# Mutating a nanobody against a PilZ domain-containing protein

The target, a PilZ domain-containing protein from Gammaproteobacteria: MPPLENADKPVKTNRKIILSGKNGQAHALLVDLSAQHAGVISQRGAKEGTELELIFEIPAFKQFVTLALSAVVSHRHRAKEGVYLKFSFTRNTPEEQAALEDFLAYKHRLLEMGRQQAHPHESLE

The starting nanobody binder, numbered sequentially like the target: QVQLVESGGALVQPGGSLRLSCAASGFSISGAVVRWYRQAPGKEREWVAGMSAVGGSTSYEDSVKGRFTISRDDARNTVYLQMNSLKPEDTAVYYCNVIRAEEYWGQGTQVTVSS

Computed backbone of the complex, before any changes:
Amino acid sequence: MPPLENADKPVKTNRKIILSGKNGQAHALLVDLSAQHAGVISQRGAKEGTELELIFEIPAFKQFVTLALSAVVSHRHRAKEGVYLKFSFTRNTPEEQAALEDFLAYKHRLLEMGRQQAHPHESLE
Amino acid sequence: QVQLVESGGALVQPGGSLRLSCAASGFSISGAVVRWYRQAPGKEREWVAGMSAVGGSTSYEDSVKGRFTISRDDARNTVYLQMNSLKPEDTAVYYCNVIRAEEYWGQGTQVTVSS
């Protein structure tokens, strides 16, 4: 079974995120994340095609690092707690992409451990 | 207590150079996104330069590209902006911005380029 195929699937998260654009910044909640996409719950909507910078902190390479990734709104819909915005990443450096993938591999490892244990803990979100 | 303190702003003649420093205390800049902004009198604050947390990738506003250099020294917990070939248009208050889980701003340092 190739474990790397599952690394492309989104992981759930619960992290603060800053959405930054030409008209200012907004604070929102990062609720899912993959190598190519991010799902965000925001109190303010954005039209599909809107380009924003997504700024959030993750643990990668045994330290906390902040990513600032360019992304475009690819899909949106109303959600219980605001508007769900799906972003597609556009221009990430190889180093930023590697940090994102290191975090995702860690999260997938935790999920696998949780399926083998009674109480998996998602302390890193 | 968390603090960012900029220093190095001065009055300088056109064509001169300055090096701005931004010292962080109360938190580590390791793993942070670091940026410089500036605000001239009567104008909106504008982004000047940035450096990514991983890989140290830098970017610059077009008017300063080739003249300004952002750098960081994580061991000294300090961000720098080297400004060369200064022009009167560079006159502004320069602000340091550091982003981890929270966003931090300094109080600014005045750069004046004048004959």

Nothing here was measured: all structures and effects on binding are a model's predictions.

## Design 1: A53T/S57Y

In the binder's CDR2, Ala53 rests against target Thr66 and Ser57 grazes target Thr93. Does A53T/S57Y give better predicted affinity than the starting design has?

Result: No, far poorer. The model cannot place the binder reliably. Added bulk may crowd the interface, but either mutation could be responsible.

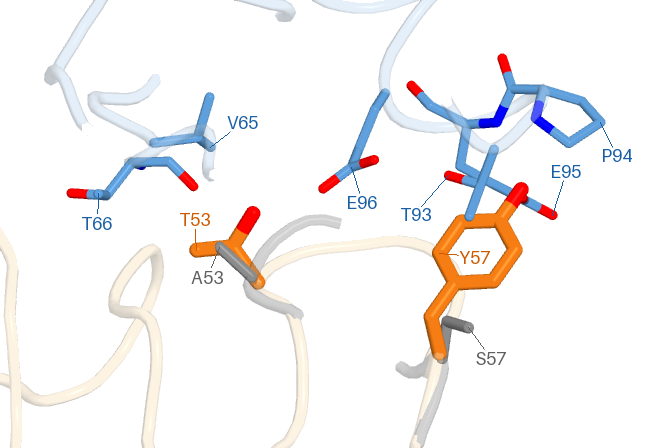
A53T/S57Y laid onto the earlier pose near target Val65, Thr66 and Thr93 to Glu96, with old side chains gray, new ones orange and target residues blue. These views use one predicted model apiece and draw its polar contacts as dashes; the text follows the consensus of the predictions, so the two can differ.

## Design 2: G31S/S57A

Binder Gly31, in CDR1, forms a backbone-to-backbone hydrogen bond with target Thr66, while Ser57 skims target Thr93. Is G31S/S57A favourable or unfavourable for predicted binding?

Result: Strongly unfavourable, and the starting design stays. Again no dependable pose emerges, so contacts cannot explain the loss or apportion it.

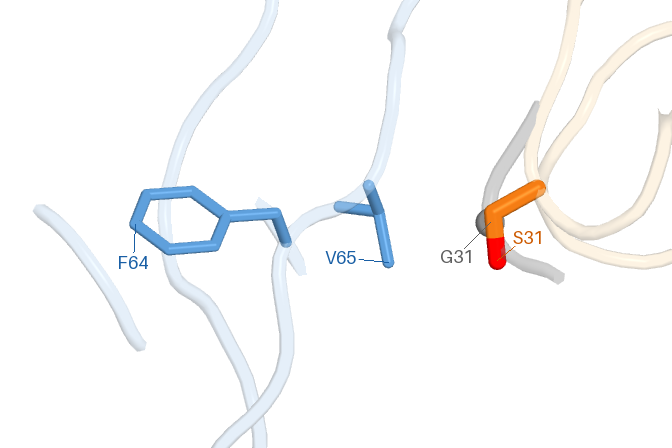
G31S beside target Phe64 and Val65.

## Design 3: A101S

Binder Ala101, in CDR3, brushes target Glu57. Rate A101S for predicted binding: helps, hurts, or neutral?

Result: Neutral, so it is not kept. Serine touches Glu57 just as lightly, its hydroxyl apparently adding little. Binder Ile99 loses its backbone hydrogen bond to target Thr66 without evident cost.

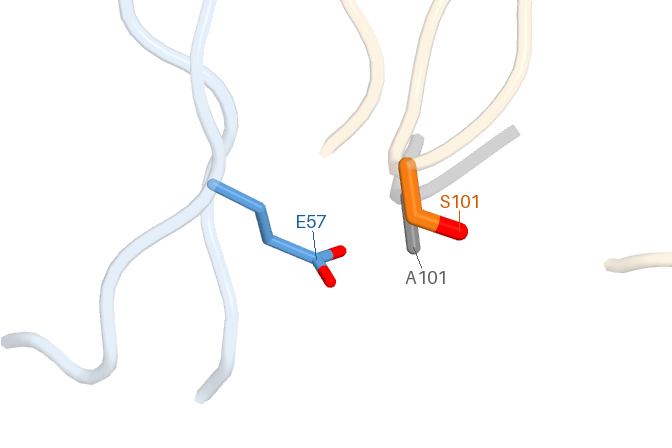
A101S beside target Glu57.

## Design 4: S57H/E102D

Binder Ser57 lies at the edge of target Thr93, and Glu102, in CDR3, forms a salt bridge with target Lys16. Does S57H/E102D raise predicted binding?

Result: It does, and this becomes the best design so far. His57 sits against target Thr93 and Glu95 and hydrogen-bonds to the latter, while the shorter Asp102 keeps the salt bridge. Histidine's reach or aspartate's fit could explain the gain; this design cannot separate them.

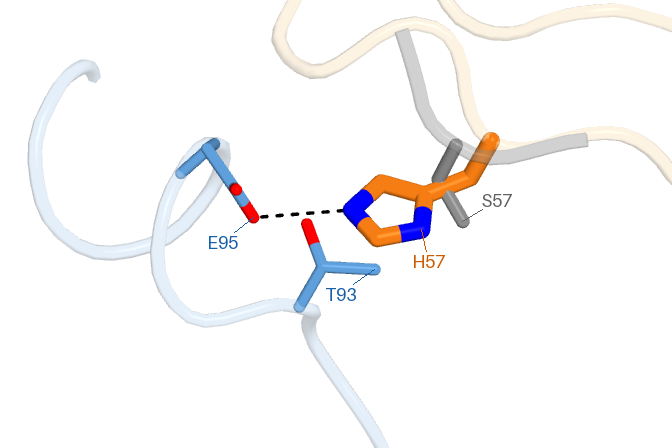
S57H beside target Thr93 and Glu95.

## Design 5: A101E

Binder Ala101 now lies snugly against target Glu57. Does A101E improve predicted binding?

Result: No, it makes binding much worse and is discarded. The model finds no reliable placement. A longer, negative side chain beside Glu57 probably brings repulsion that alanine and serine avoid.

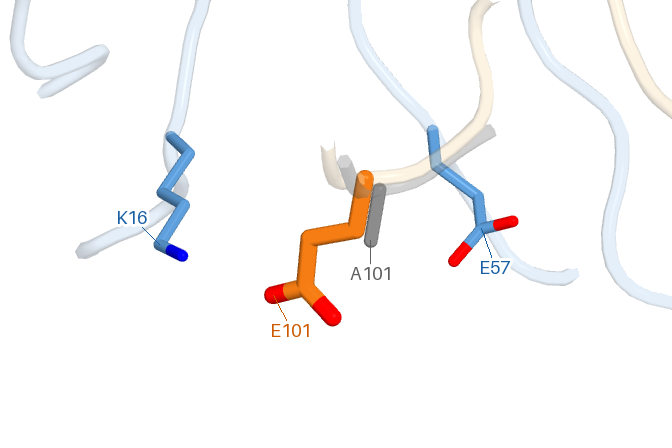
A101E near target Lys16 and Glu57.

## Design 6: A53L

Binder Ala53 presses its methyl group against target Thr66, on a strand. Is the target predicted to be bound less tightly after A53L?

Result: Yes, far less tightly, so alanine stays. Leucine meets target Val65 instead, and binder Val54 loses target Val65 and Glu96. Hydrogen bonds appear from binder Arg35, Tyr37 and Glu103 to target Ser20, Gln25 and His27, respectively, but do not compensate. Leucine seems too large, displacing its neighbour.

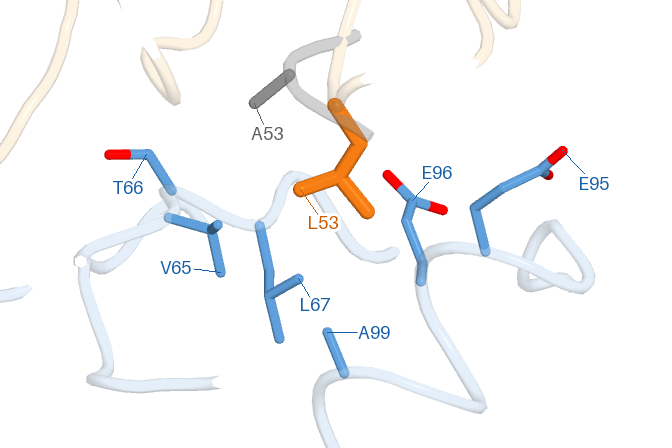
A53L among target Val65, Thr66, Leu67, Glu95 and Glu96.

## Design 7: A53G

The same binder Ala53, against target Thr66, becomes glycine. Does A53G give better predicted affinity than the best design so far has?

Result: Yes, better affinity, and it is carried forward. Gly53 only grazes Thr66, and binder Val54 loses target Val65, so the contacts do not explain the gain. Extra room or backbone freedom may let CDR2 settle more comfortably.

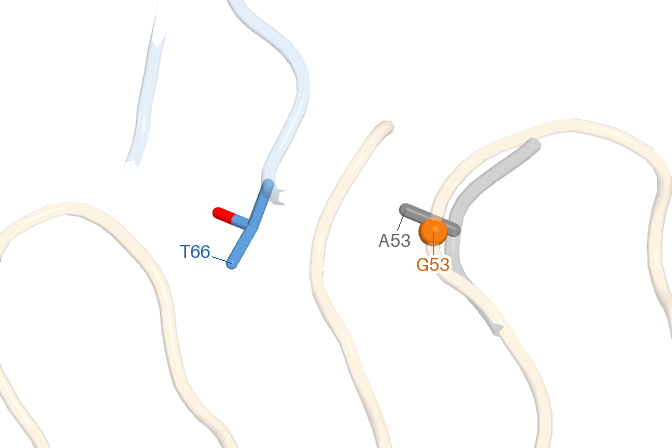
A53G beside target Thr66.

## Design 8: D102Y

Binder Asp102 pairs its charge with target Lys16. Is D102Y favourable or unfavourable for predicted binding?

Result: Very unfavourable, and aspartate stays. Tyrosine trades the salt bridge for a hydrogen bond to Lys16, while binder Arg100 and Ala101 stop packing against target Glu57. The bulky ring may unsettle CDR3, so lost charge need not be the cause.

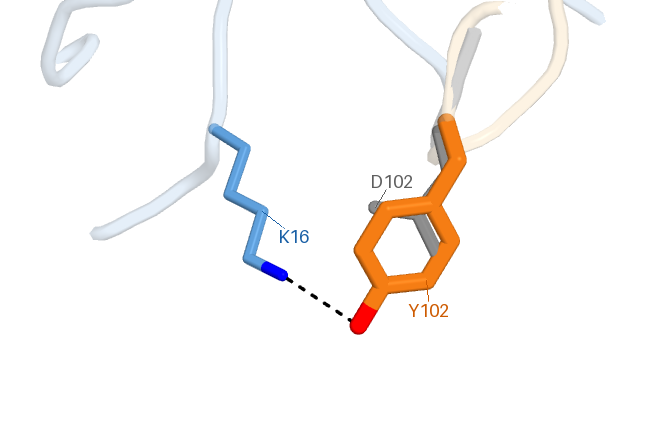
D102Y beside target Lys16.

## Design 9: G53Y

Binder Gly53 makes only glancing contact with target Thr66. Rate G53Y for predicted binding: helps, hurts, or neutral?

Result: It hurts badly, and glycine stays. Tyrosine leans on target Val65. Binder Gly31, Val33 and Arg35 gain contacts, but His57 loses its hydrogen bond to target Glu95, and Arg100 its packing against target Glu57. As with leucine, bulk here probably shifts the binder.

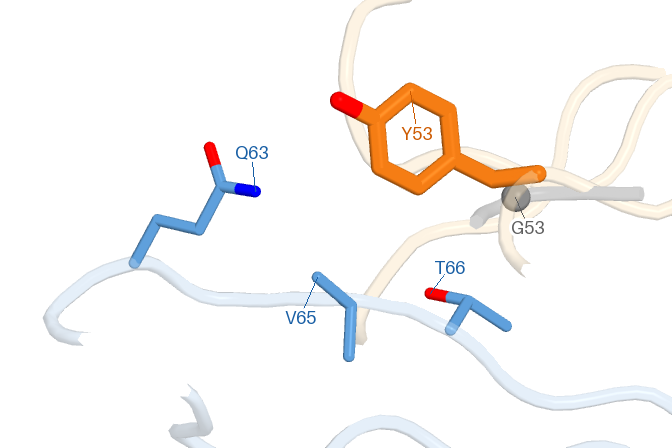
G53Y near target Gln63, Val65 and Thr66.

## Design 10: S52K

Binder Ser52, in CDR2, just reaches target Glu96, on a helix. Does S52K raise predicted binding?

Result: It does, making this the best design so far. Lys52 forms salt bridges with target Glu53 and Glu96, hydrogen-bonds to the backbone of target Ala68, and lies along Thr93 and Glu96. A long, positive side chain appears well suited to this acidic patch. Binder Arg35, Ile99 and Glu103 also gain contacts with target Ser20, Ile18 and His27, respectively, though Arg100 packs less against target Glu57.

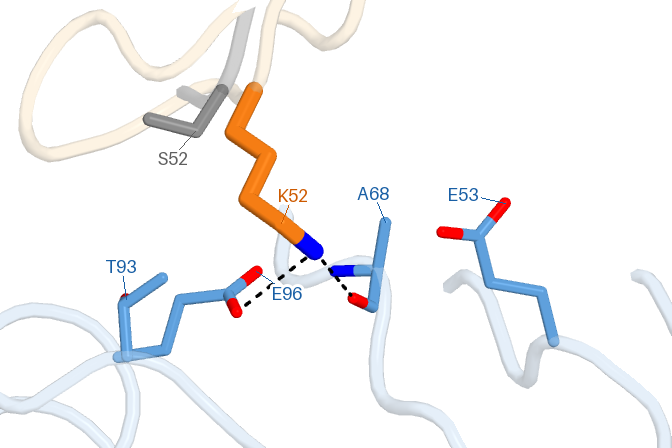
S52K among target Glu53, Ala68, Thr93 and Glu96.

## Design 11: N97D

Binder Asn97, at the base of CDR3, brushes target Gln25. Does N97D improve predicted binding?

Result: No, it is roughly neutral and is not kept. Aspartate has no lasting target contact, suggesting a peripheral position. Binder Lys52 loses its bridge to target Glu53, and Glu103 leaves target His27, at little apparent cost.

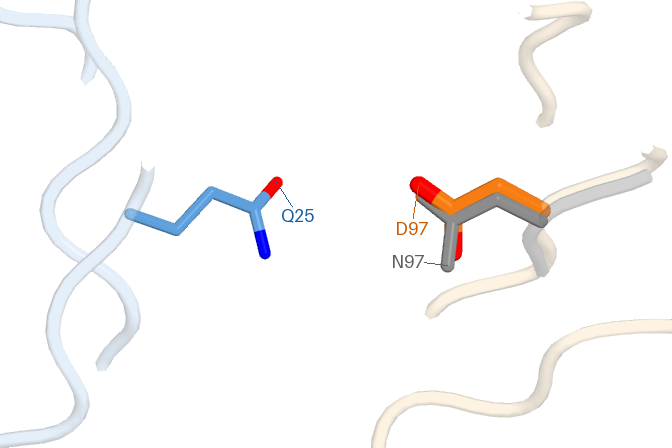
N97D near target Gln25.

## Design 12: G31T/H57P

Binder Gly31 bonds to the backbone of target Thr66, while His57 rests on target Thr93 and hydrogen-bonds to Glu95. Is the target predicted to be bound less tightly after G31T/H57P?

Result: Yes, less tightly, so both are dropped. Thr31 keeps the backbone bond, adds one to the backbone of target Phe64 and touches Val65. Pro57 only skims Thr93, and binder Lys52 loses target Glu53 and Thr93. Proline may distort CDR2, but threonine cannot be cleared.

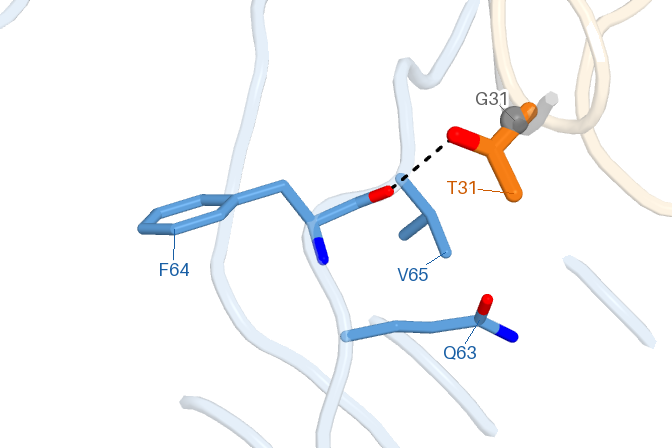
G31T near target Gln63, Phe64 and Val65.

## Design 13: D102V

Binder Asp102 still forms its salt bridge with target Lys16. Does D102V give better predicted affinity than the best design so far has?

Result: No, about equal affinity, and aspartate stays. Valine hardly contacts Lys16, so the bridge seems dispensable here. This points to size as tyrosine's problem, although that mutation preceded Lys52.

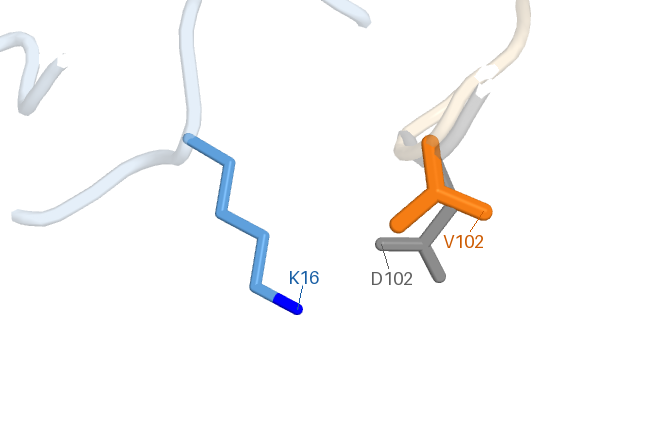
D102V beside target Lys16.

## Design 14: V33P/K52Q

Binder Val33, in CDR1, covers target Ile55 and Thr66, while Lys52 engages target Glu53, Ala68, Thr93 and Glu96. Is V33P/K52Q favourable or unfavourable for predicted binding?

Result: Strongly unfavourable, and neither is kept. Pro33 retains only Thr66, and Gln52 only packing against Glu96. Binder Arg35, Ile99 and Ala101 also lose contacts. Both the missing charge and proline's backbone constraints are plausible causes.

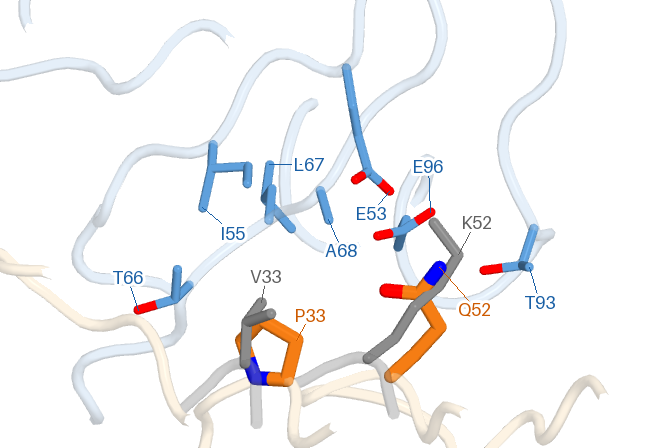
V33P/K52Q near target Glu53, Ile55, Thr66, Ala68, Thr93 and Glu96.

## Design 15: V54I

Binder Val54, in CDR2, nestles against target Val65, Glu95 and Glu96. Rate V54I for predicted binding: helps, hurts, or neutral?

Result: Neutral, so valine stays. Isoleucine touches the same residues; its extra carbon apparently fits but adds little.

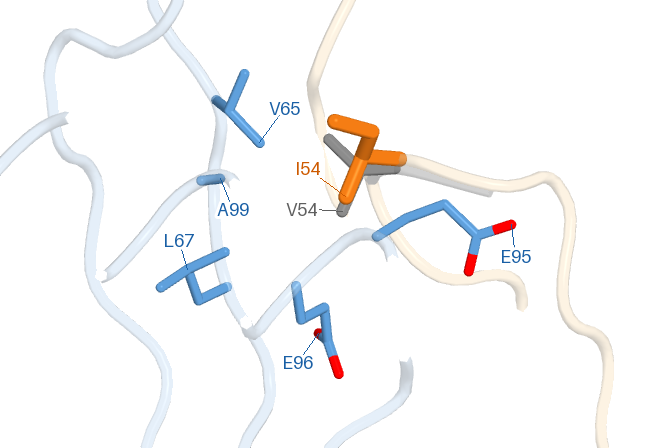
V54I among target Val65, Leu67, Glu95 and Glu96.

## Design 16: H57N/D102P

Binder His57 contacts target Thr93 and Glu95, and Asp102 pairs with target Lys16. Does H57N/D102P raise predicted binding?

Result: It doesn't; it lowers it, and both are dropped. Asn57 only brushes Thr93 and Glu95, Pro102 has no persistent contact, and binder Ile99 leaves target Ile18. Since valine is tolerated at 102, proline's rigidity is a suspect, but the mutations are not tested separately.

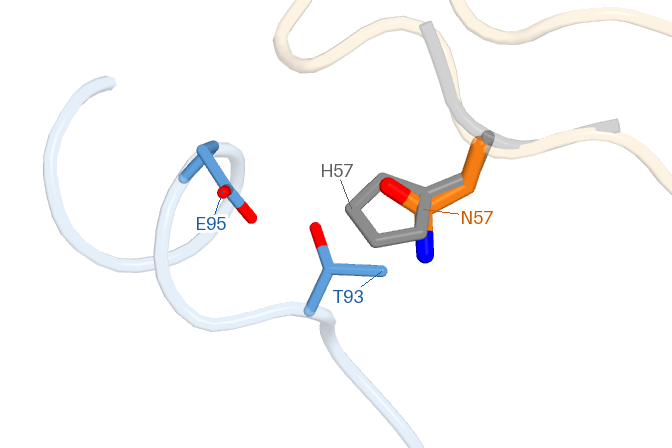
H57N beside target Thr93 and Glu95.

## Design 17: H57S

Binder His57, which rests on target Thr93 and hydrogen-bonds to Glu95, reverts to serine. Does H57S improve predicted binding?

Result: No, it is roughly neutral, and histidine stays. Serine merely grazes Thr93, and binder Val54 loses target Glu96. With Gly53 and Lys52 present, histidine's contacts seem to add little, which cautions against crediting it alone for Design 4.

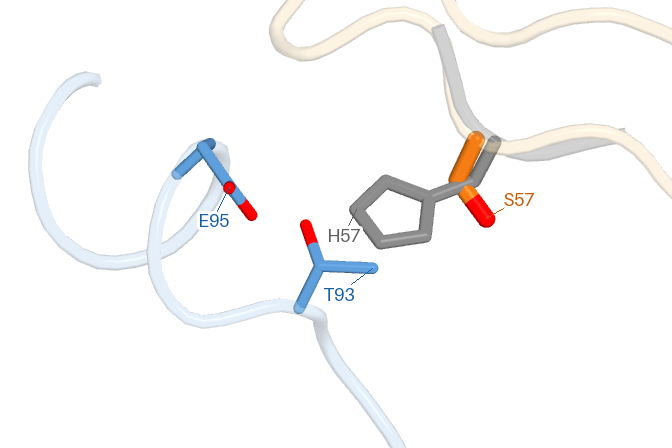
H57S beside target Thr93 and Glu95.

## The best design and what the target wants

Design 10, carrying S52K/A53G/S57H/E102D, is the best overall, with a confidently modelled interface and far better predicted binding than the start.

Its sequence: QVQLVESGGALVQPGGSLRLSCAASGFSISGAVVRWYRQAPGKEREWVAGMKGVGGHTSYEDSVKGRFTISRDDARNTVYLQMNSLKPEDTAVYYCNVIRADEYWGQGTQVTVSS

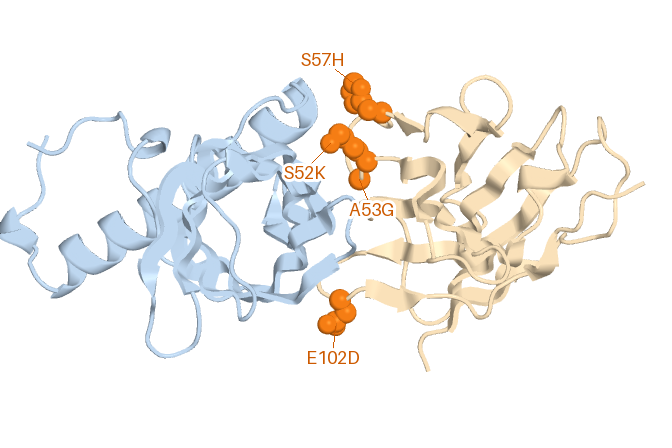
The final complex, with the target pale blue, the binder pale orange and side chains that differ from the start as orange spheres.

The predictions favour two CDR2 features most clearly, each supported by a single mutation: a long, positive lysine at binder position 52, between target Glu53 and Glu96, and glycine at 53, beside target Thr66. Valine or isoleucine suits binder position 54, and a small, uncharged side chain suits 101. Position 57 accepts histidine or serine, and 102 aspartate or valine.

The rest of the modelled interface is less tested. The backbones of binder Gly31 and Ile99 hydrogen-bond to target Thr66, while nonpolar Val33 and Ile99 cover target Ile55. Binder Arg35 and Arg100 pair with target Glu53 and Glu57, respectively, and binder Tyr37 and Glu103 hydrogen-bond to target Gln25 and His27.

The predictions disfavour bulk at binder position 53, glutamate at 101 and tyrosine at 102. Prolines at 33, 57 and 102, and replacements for Gly31, also warrant caution, though each appears only alongside another mutation.